A nanobody against a bacterial SpoVG family protein

The starting design was a 119-residue nanobody, set against a loop and a neighbouring helix of a bacterial SpoVG family protein.

Target: MSELVVSEIQIIPVKPKDGLVAFASCIINNQLYLGSIAIYTSPSSPLGYRLAYPSRTLNNGTRISIAHPINKEAGFAIQKQIVEQYLKLMEESKW

Starting nanobody: QVQLVESGGGLVQAGGSLRLSCGASGTSFKFPLMGWYRQASGKQRELVASILILGETFYADSVKGRFTISRDNAKNTVYLQMNSLKPEDTAVYYCKASDWSGSSPNEYWGQGTQVTVSS

In silico complex, binder last:
Amino acid sequence: MSELVVSEIQIIPVKPKDGLVAFASCIINNQLYLGSIAIYTSPSSPLGYRLAYPSRTLNNGTRISIAHPINKEAGFAIQKQIVEQYLKLMEESKW
Amino acid sequence: QVQLVESGGGLVQAGGSLRLSCGASGTSFKFPLMGWYRQASGKQRELVASILILGETFYADSVKGRFTISRDNAKNTVYLQMNSLKPEDTAVYYCKASDWSGSSPNEYWGQGTQVTVSS
Repeated sequence: MSELVVSEIQIIPVKPKDGLVAFASCIINNQLYLGSIAIYTSPSSPLGYRLAYPSRTLNNGTRISIAHPINKEAGFAIQKQIVEQYLKLMEESKW
Repeated sequence: QVQLVESGGGLVQAGGSLRLSCGASGTSFKFPLMGWYRQASGKQRELVASILILGETFYADSVKGRFTISRDNAKNTVYLQMNSLKPEDTAVYYCKASDWSGSSPNEYWGQGTQVTVSS
């Protein structure tokens, strides 16, 4: 399988704070749930948004990833689809 | 093919105002991020202001309170209102937009418009 399939995207908007605007979840390849993705506005990012993938901070302060894309193509595919759904939701809620 | 075209530059005395416009053609895609950069002679291009498709704005500290960015999503156009201009605002101003229509992010730049502020 050469392409990553993202589906069942759910977006939970939040009151904006420090760039955070929403949380997201999705299904990867119809088989894996990926949740707790934070969506931030980021003017330094090429598209104005970035995702923060779920992670855990250990007692010694070290952060470890729970789930994240392992290459740029997968990262872009997830980011594009998540951010597109967020923008669609926010545009529809203005009506 | 996407093209960004700036307009509104020119020569103005210190304290004056100019309004820059940048229209995008060759696409119906609405860009998540649009912005203005400037490059003074001999210096690196720097961010002036940017605006997200939902309206959130960001400014360089050097222009806060004097410049205002806005966009008209129906026209795929971004604007920069420049008030209280100073000689140090002299630069070529470039419009930038980003899209994700391909397999990776694409950036588009205009050809630039000269702004010259005389004392």

With each chain numbered sequentially, the binder's Leu33 in CDR1 and Leu52, Glu56 and Phe58 in CDR2 lay along the target stretch from Thr41 to Tyr49, mostly loop. Binder Ile53 and Leu54 met the helix around target Leu87. In CDR3, Ser98 hydrogen-bonded to the backbone of target Pro46, while Trp100 and Pro105 bridged target Leu47 and the helix. All structures and binding outcomes here were computed, and none was measured.

The first round, Gly102Tyr, was predicted to be very harmful to binding. The glycine had only grazed target Phe76 and Lys80, and the variant could not be docked reliably. This part of CDR3 may need a small or flexible residue.

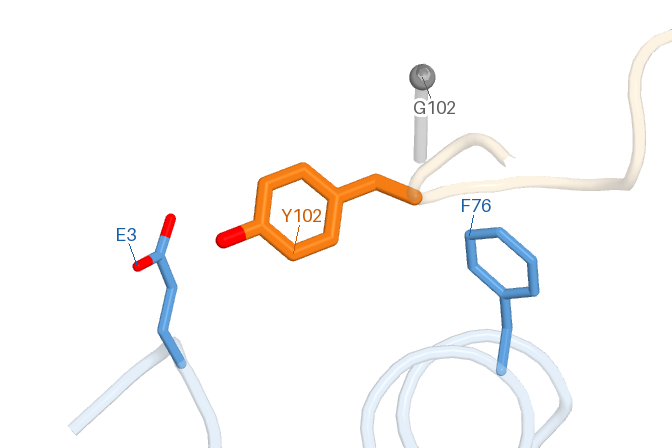
Gly102Tyr overlaid on the earlier pose, with the old residue gray, the new one orange, and target Glu3 and Phe76 blue. Throughout, dashed lines are the polar contacts of just the one model drawn; the text follows the consensus of the predictions, so the two can differ.

Under Leu33Glu, predicted binding was much worse. The leucine had rested on target Leu47 and Gly48, and with glutamate no dependable pose emerged. Burying a charge against that nonpolar patch was probably costly.

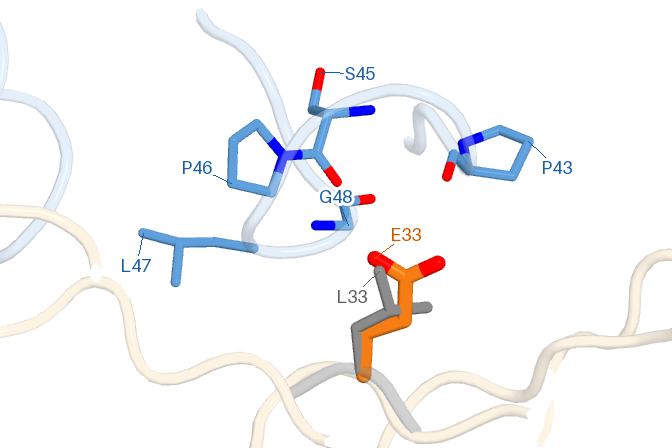
Leu33Glu overlaid on the earlier pose, beside target Pro43 and Ser45 through Gly48.

In a word, the prediction for Leu52His was worse, and by a long way. Leucine had fitted against target Thr41, Gly48 and Tyr49, whereas the variant's placement was uncertain. A flat, polar ring presumably suited that space poorly.

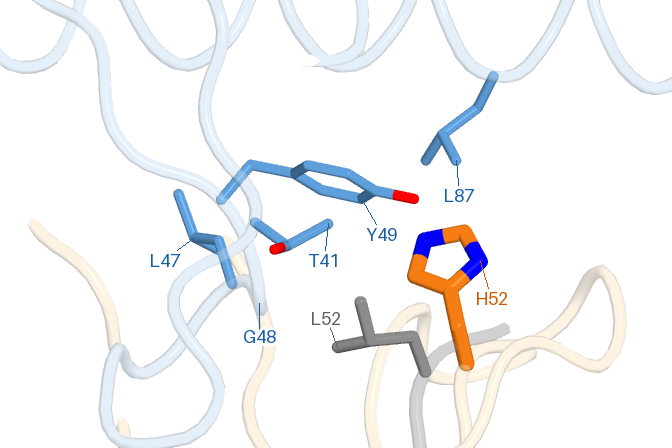
Leu52His with target Thr41, Leu47, Gly48, Tyr49 and Leu87.

With Phe58Tyr, modelled association was strongly favored over the start, and this became the working design. The ring kept target Pro43 and now reached Ser44, whose polarity may suit the added hydroxyl. Binder Leu33 gained target Pro43 and Pro46, and the binder's framework Leu47 met target Ser44, suggesting a snugger seat for the whole loop.

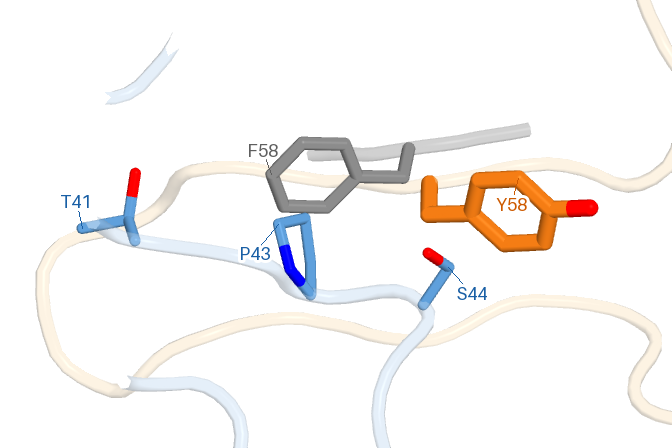
Phe58Tyr with target Thr41, Pro43 and Ser44.

Thr57Gln, in CDR2, was computed to be very harmful. Both side chains merely brushed target Pro43, so the contacts do not explain the loss.

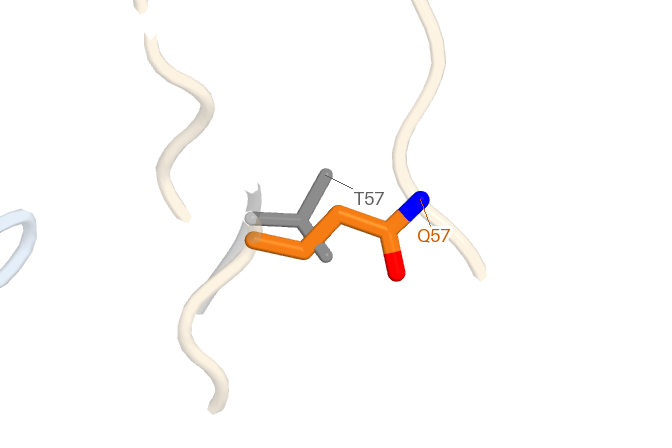
Thr57Gln, with no target residue close enough to draw.

Under Gly102Pro, expected binding fell sharply. In the working design, the glycine's backbone hydrogen-bonded to target Lys80, but proline only skimmed target Phe76. Binder Ser101 and Lys96 lost their bonds to target Lys80 and Pro46, and binder Leu33 left target Gly48. As with tyrosine, the likely problem was a turn that needs glycine's small size or conformational freedom.

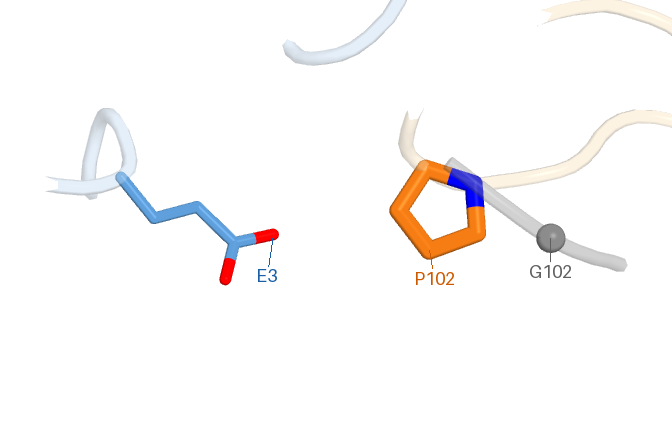
Gly102Pro near target Glu3, with the old binder overlaid on the new pose.

For Leu33Met with Pro105Val, the predicted verdict was worse. Methionine kept target Pro46 and Leu47 but gave up Pro43 and Gly48, while valine retained proline's contacts with target Leu47 and Phe76. Binder Leu54 also lost target Leu87, and binder Ser101 its bond to target Lys80. Thinner coverage of the loop may have mattered, but the two mutations cannot be separated.

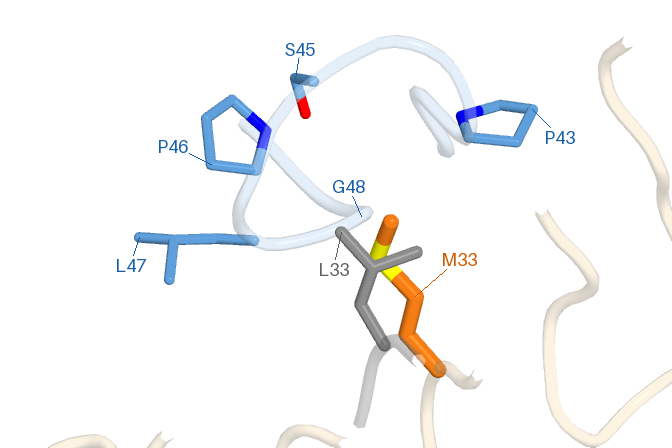
Leu33Met with target Pro43 and Ser45 through Gly48.

The binder carrying Leu33Ser and Leu52Val was heavily disfavored in the models. The two leucines had together covered target Pro43 and Pro46 through Tyr49, and no convincing pose remained. Shrinking both probably hollowed out the interface, though neither can be blamed alone.

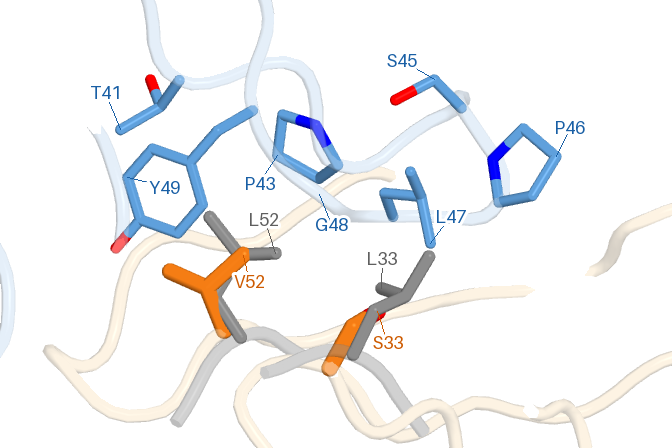
Leu33Ser and Leu52Val with target Thr41, Pro43 and Ser45 through Tyr49.

For predicted binding, Leu54Gly was very damaging. Leucine had leaned on target Leu87 and Met90, and glycine made no lasting contact. Binder Trp100 gained a hydrogen bond to the backbone of target Leu47, but binder Ser101 and Gly102 lost theirs to target Lys80. The leucine seemed to steady the binder's hold on the helix.

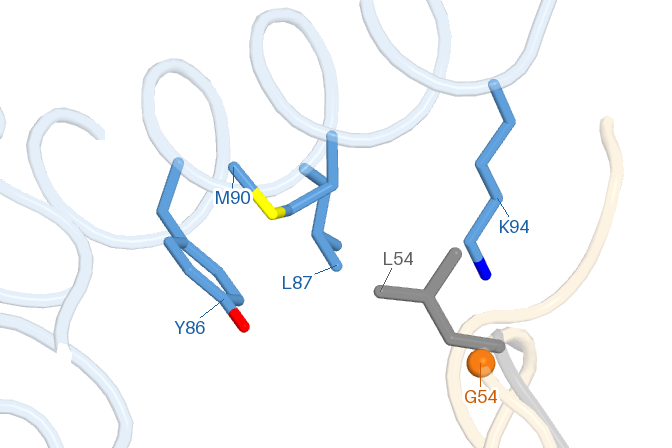
Leu54Gly with target Tyr86, Leu87, Met90 and Lys94.

Under Glu56Arg, computed binding was far poorer. Glutamate had hydrogen-bonded to target Thr41 and lain against Pro43, and the arginine variant had no trustworthy pose. A longer, positive side chain that cannot accept that bond was probably a poor substitute.

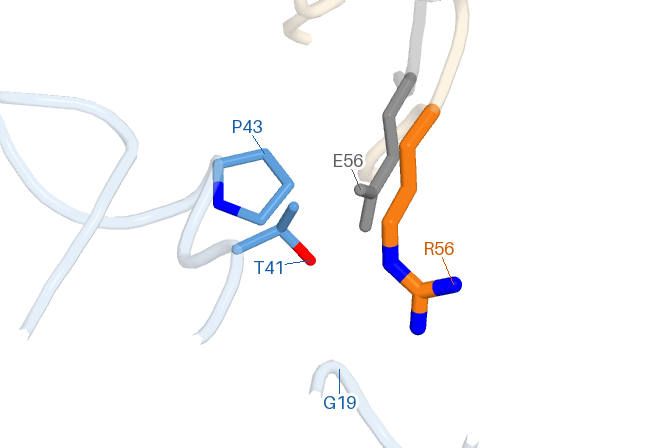
Glu56Arg with target Gly19, Thr41 and Pro43.

I would sum up Ile53Leu as neutral in the prediction, and the working design kept isoleucine. Either isomer rested against target Leu87, so this hydrophobic contact apparently tolerated a change in branching.

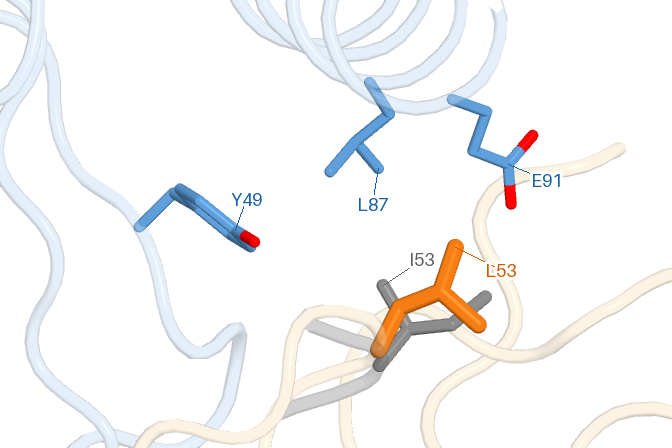
Ile53Leu with target Tyr49, Leu87 and Glu91.

With Leu33Trp and Glu107Gln, predicted association was favored, and both were carried forward. Tryptophan covered target Pro43, Ser45, Pro46 and Gly48, giving up Leu47 but hydrogen-bonding to the backbone of Pro43 and Ser45. Gln107 lightly touched target Pro46 and Leu47, where glutamate had made no steady contact, and binder Lys96 traded its hydrogen bond to target Pro46 for packing. The indole's broad face and NH donor offer a plausible explanation, but neither mutation was tested alone.

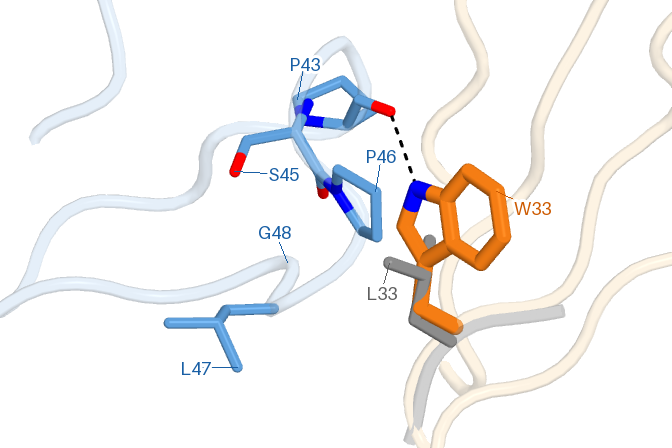
Leu33Trp with target Pro43 and Ser45 through Gly48.

Pro32Ile, in CDR1, was predicted to be beneficial and joined the working design. Proline had reached only target Tyr49, while isoleucine added Leu87, apparently filling a hydrophobic gap between strand and helix. Binder Glu56 settled against target Thr41, although binder Leu54 lost target Tyr86.

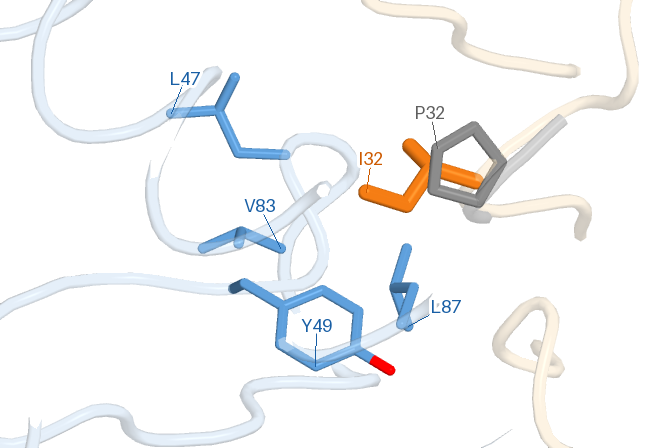
Pro32Ile with target Leu47, Tyr49, Val83 and Leu87.

Under Ile32Thr, modelled binding was worse. Isoleucine's firm contacts with target Tyr49 and Leu87 gave way to glancing ones with those residues and target Leu47. Threonine is also beta-branched, so the difference probably lay in reach and hydrophobicity.

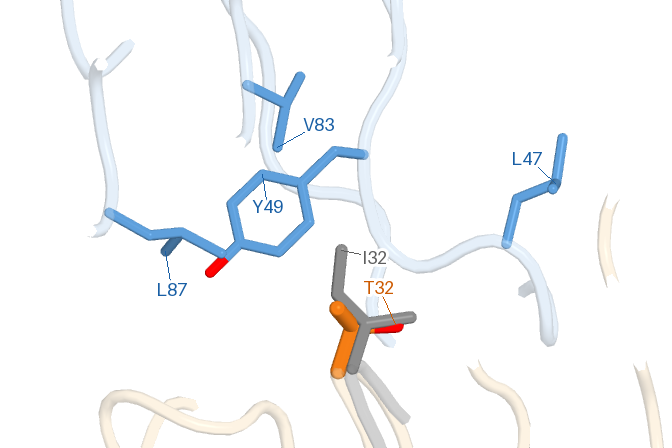
Ile32Thr with target Leu47, Tyr49, Val83 and Leu87.

The computed verdict on Glu56Val with Gln107Asp was much worse. Valine lost glutamate's hydrogen bond to target Thr41 and its packing there and at Pro43, while aspartate lost glutamine's faint touch on target Pro46. The pose shifted, and binder Ile32 came off target Leu87. Losing the Thr41 bond would fit the arginine result, though the aspartate may have contributed.

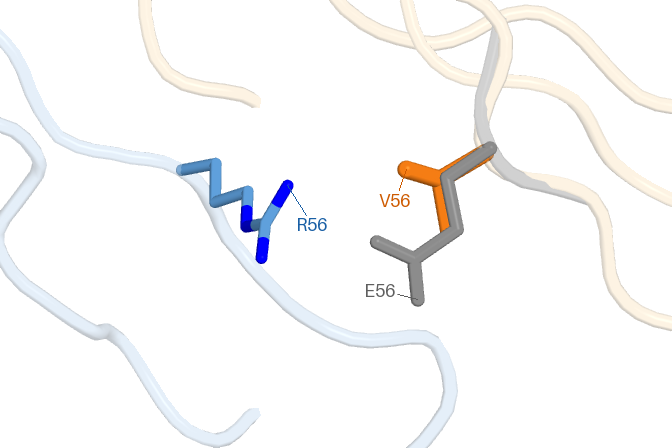
Glu56Val near target Arg56, with the old binder overlaid on the new pose.

For the binder carrying Leu52Ser and Trp100Leu, predicted association was strongly disfavored. Serine kept only a trace of contact with target Tyr49, abandoning Thr41, Pro43 and Gly48. Leu100 retained target Leu47 and the backbone bond to Lys80, but lost tryptophan's packing against target Tyr49, Phe76, Gln79, Lys80 and Val83. Binder Leu54 regained target Tyr86, but the paired loss of hydrophobic bulk presumably outweighed that.

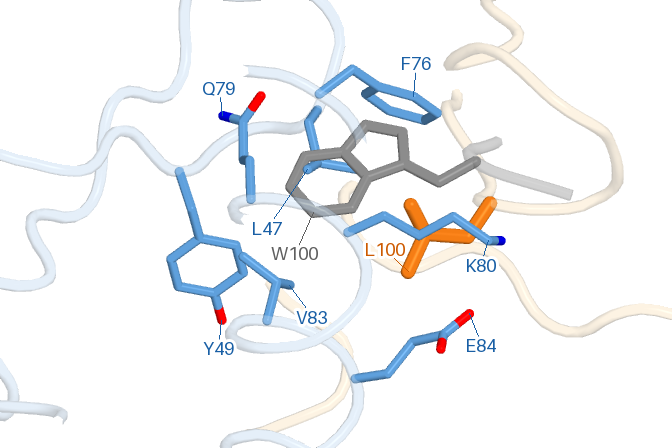
Trp100Leu with target Leu47, Tyr49, Phe76, Gln79, Lys80, Val83 and Glu84.

The best design overall carried Pro32Ile, Leu33Trp, Phe58Tyr and Glu107Gln. It was predicted to bind far better than the start, with a confidently modelled interface.

Final nanobody: QVQLVESGGGLVQAGGSLRLSCGASGTSFKFIWMGWYRQASGKQRELVASILILGETYYADSVKGRFTISRDNAKNTVYLQMNSLKPEDTAVYYCKASDWSGSSPNQYWGQGTQVTVSS

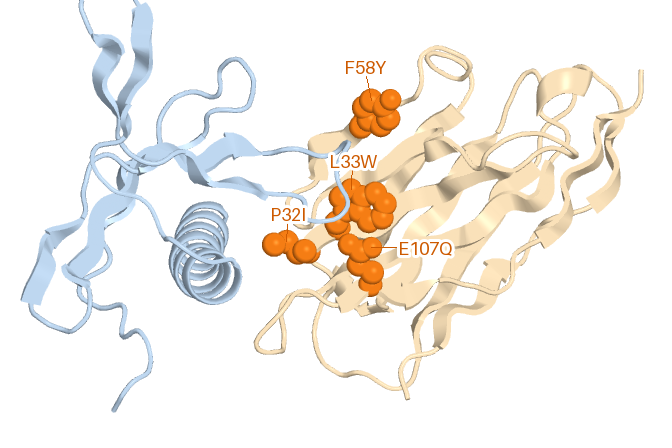
The final complex, with the target pale blue, the binder pale orange, and side chains that differ from the start as orange spheres.

The predictions favor a binder that grips the target's loop and helix together. Along the loop, they favor binder Trp33 for coverage and backbone hydrogen bonds, Tyr58 against target Pro43 and Ser44, Leu52 against target Gly48 and Tyr49, and Glu56 bonding to target Thr41. Toward the helix, they favor aliphatic side chains at binder positions 32, 53 and 54 around target Leu87, with isoleucine or leucine serving at 53. In CDR3, they favor keeping the broad ring of Trp100 between loop and helix, and Gly102 in the turn that bonds to target Lys80, though the evidence for both tryptophans comes from paired mutations. They argue against charge at binder position 33, histidine at 52, arginine at 56, glutamine at 57, tyrosine or proline at 102, and smaller or more polar replacements for the central hydrophobic residues.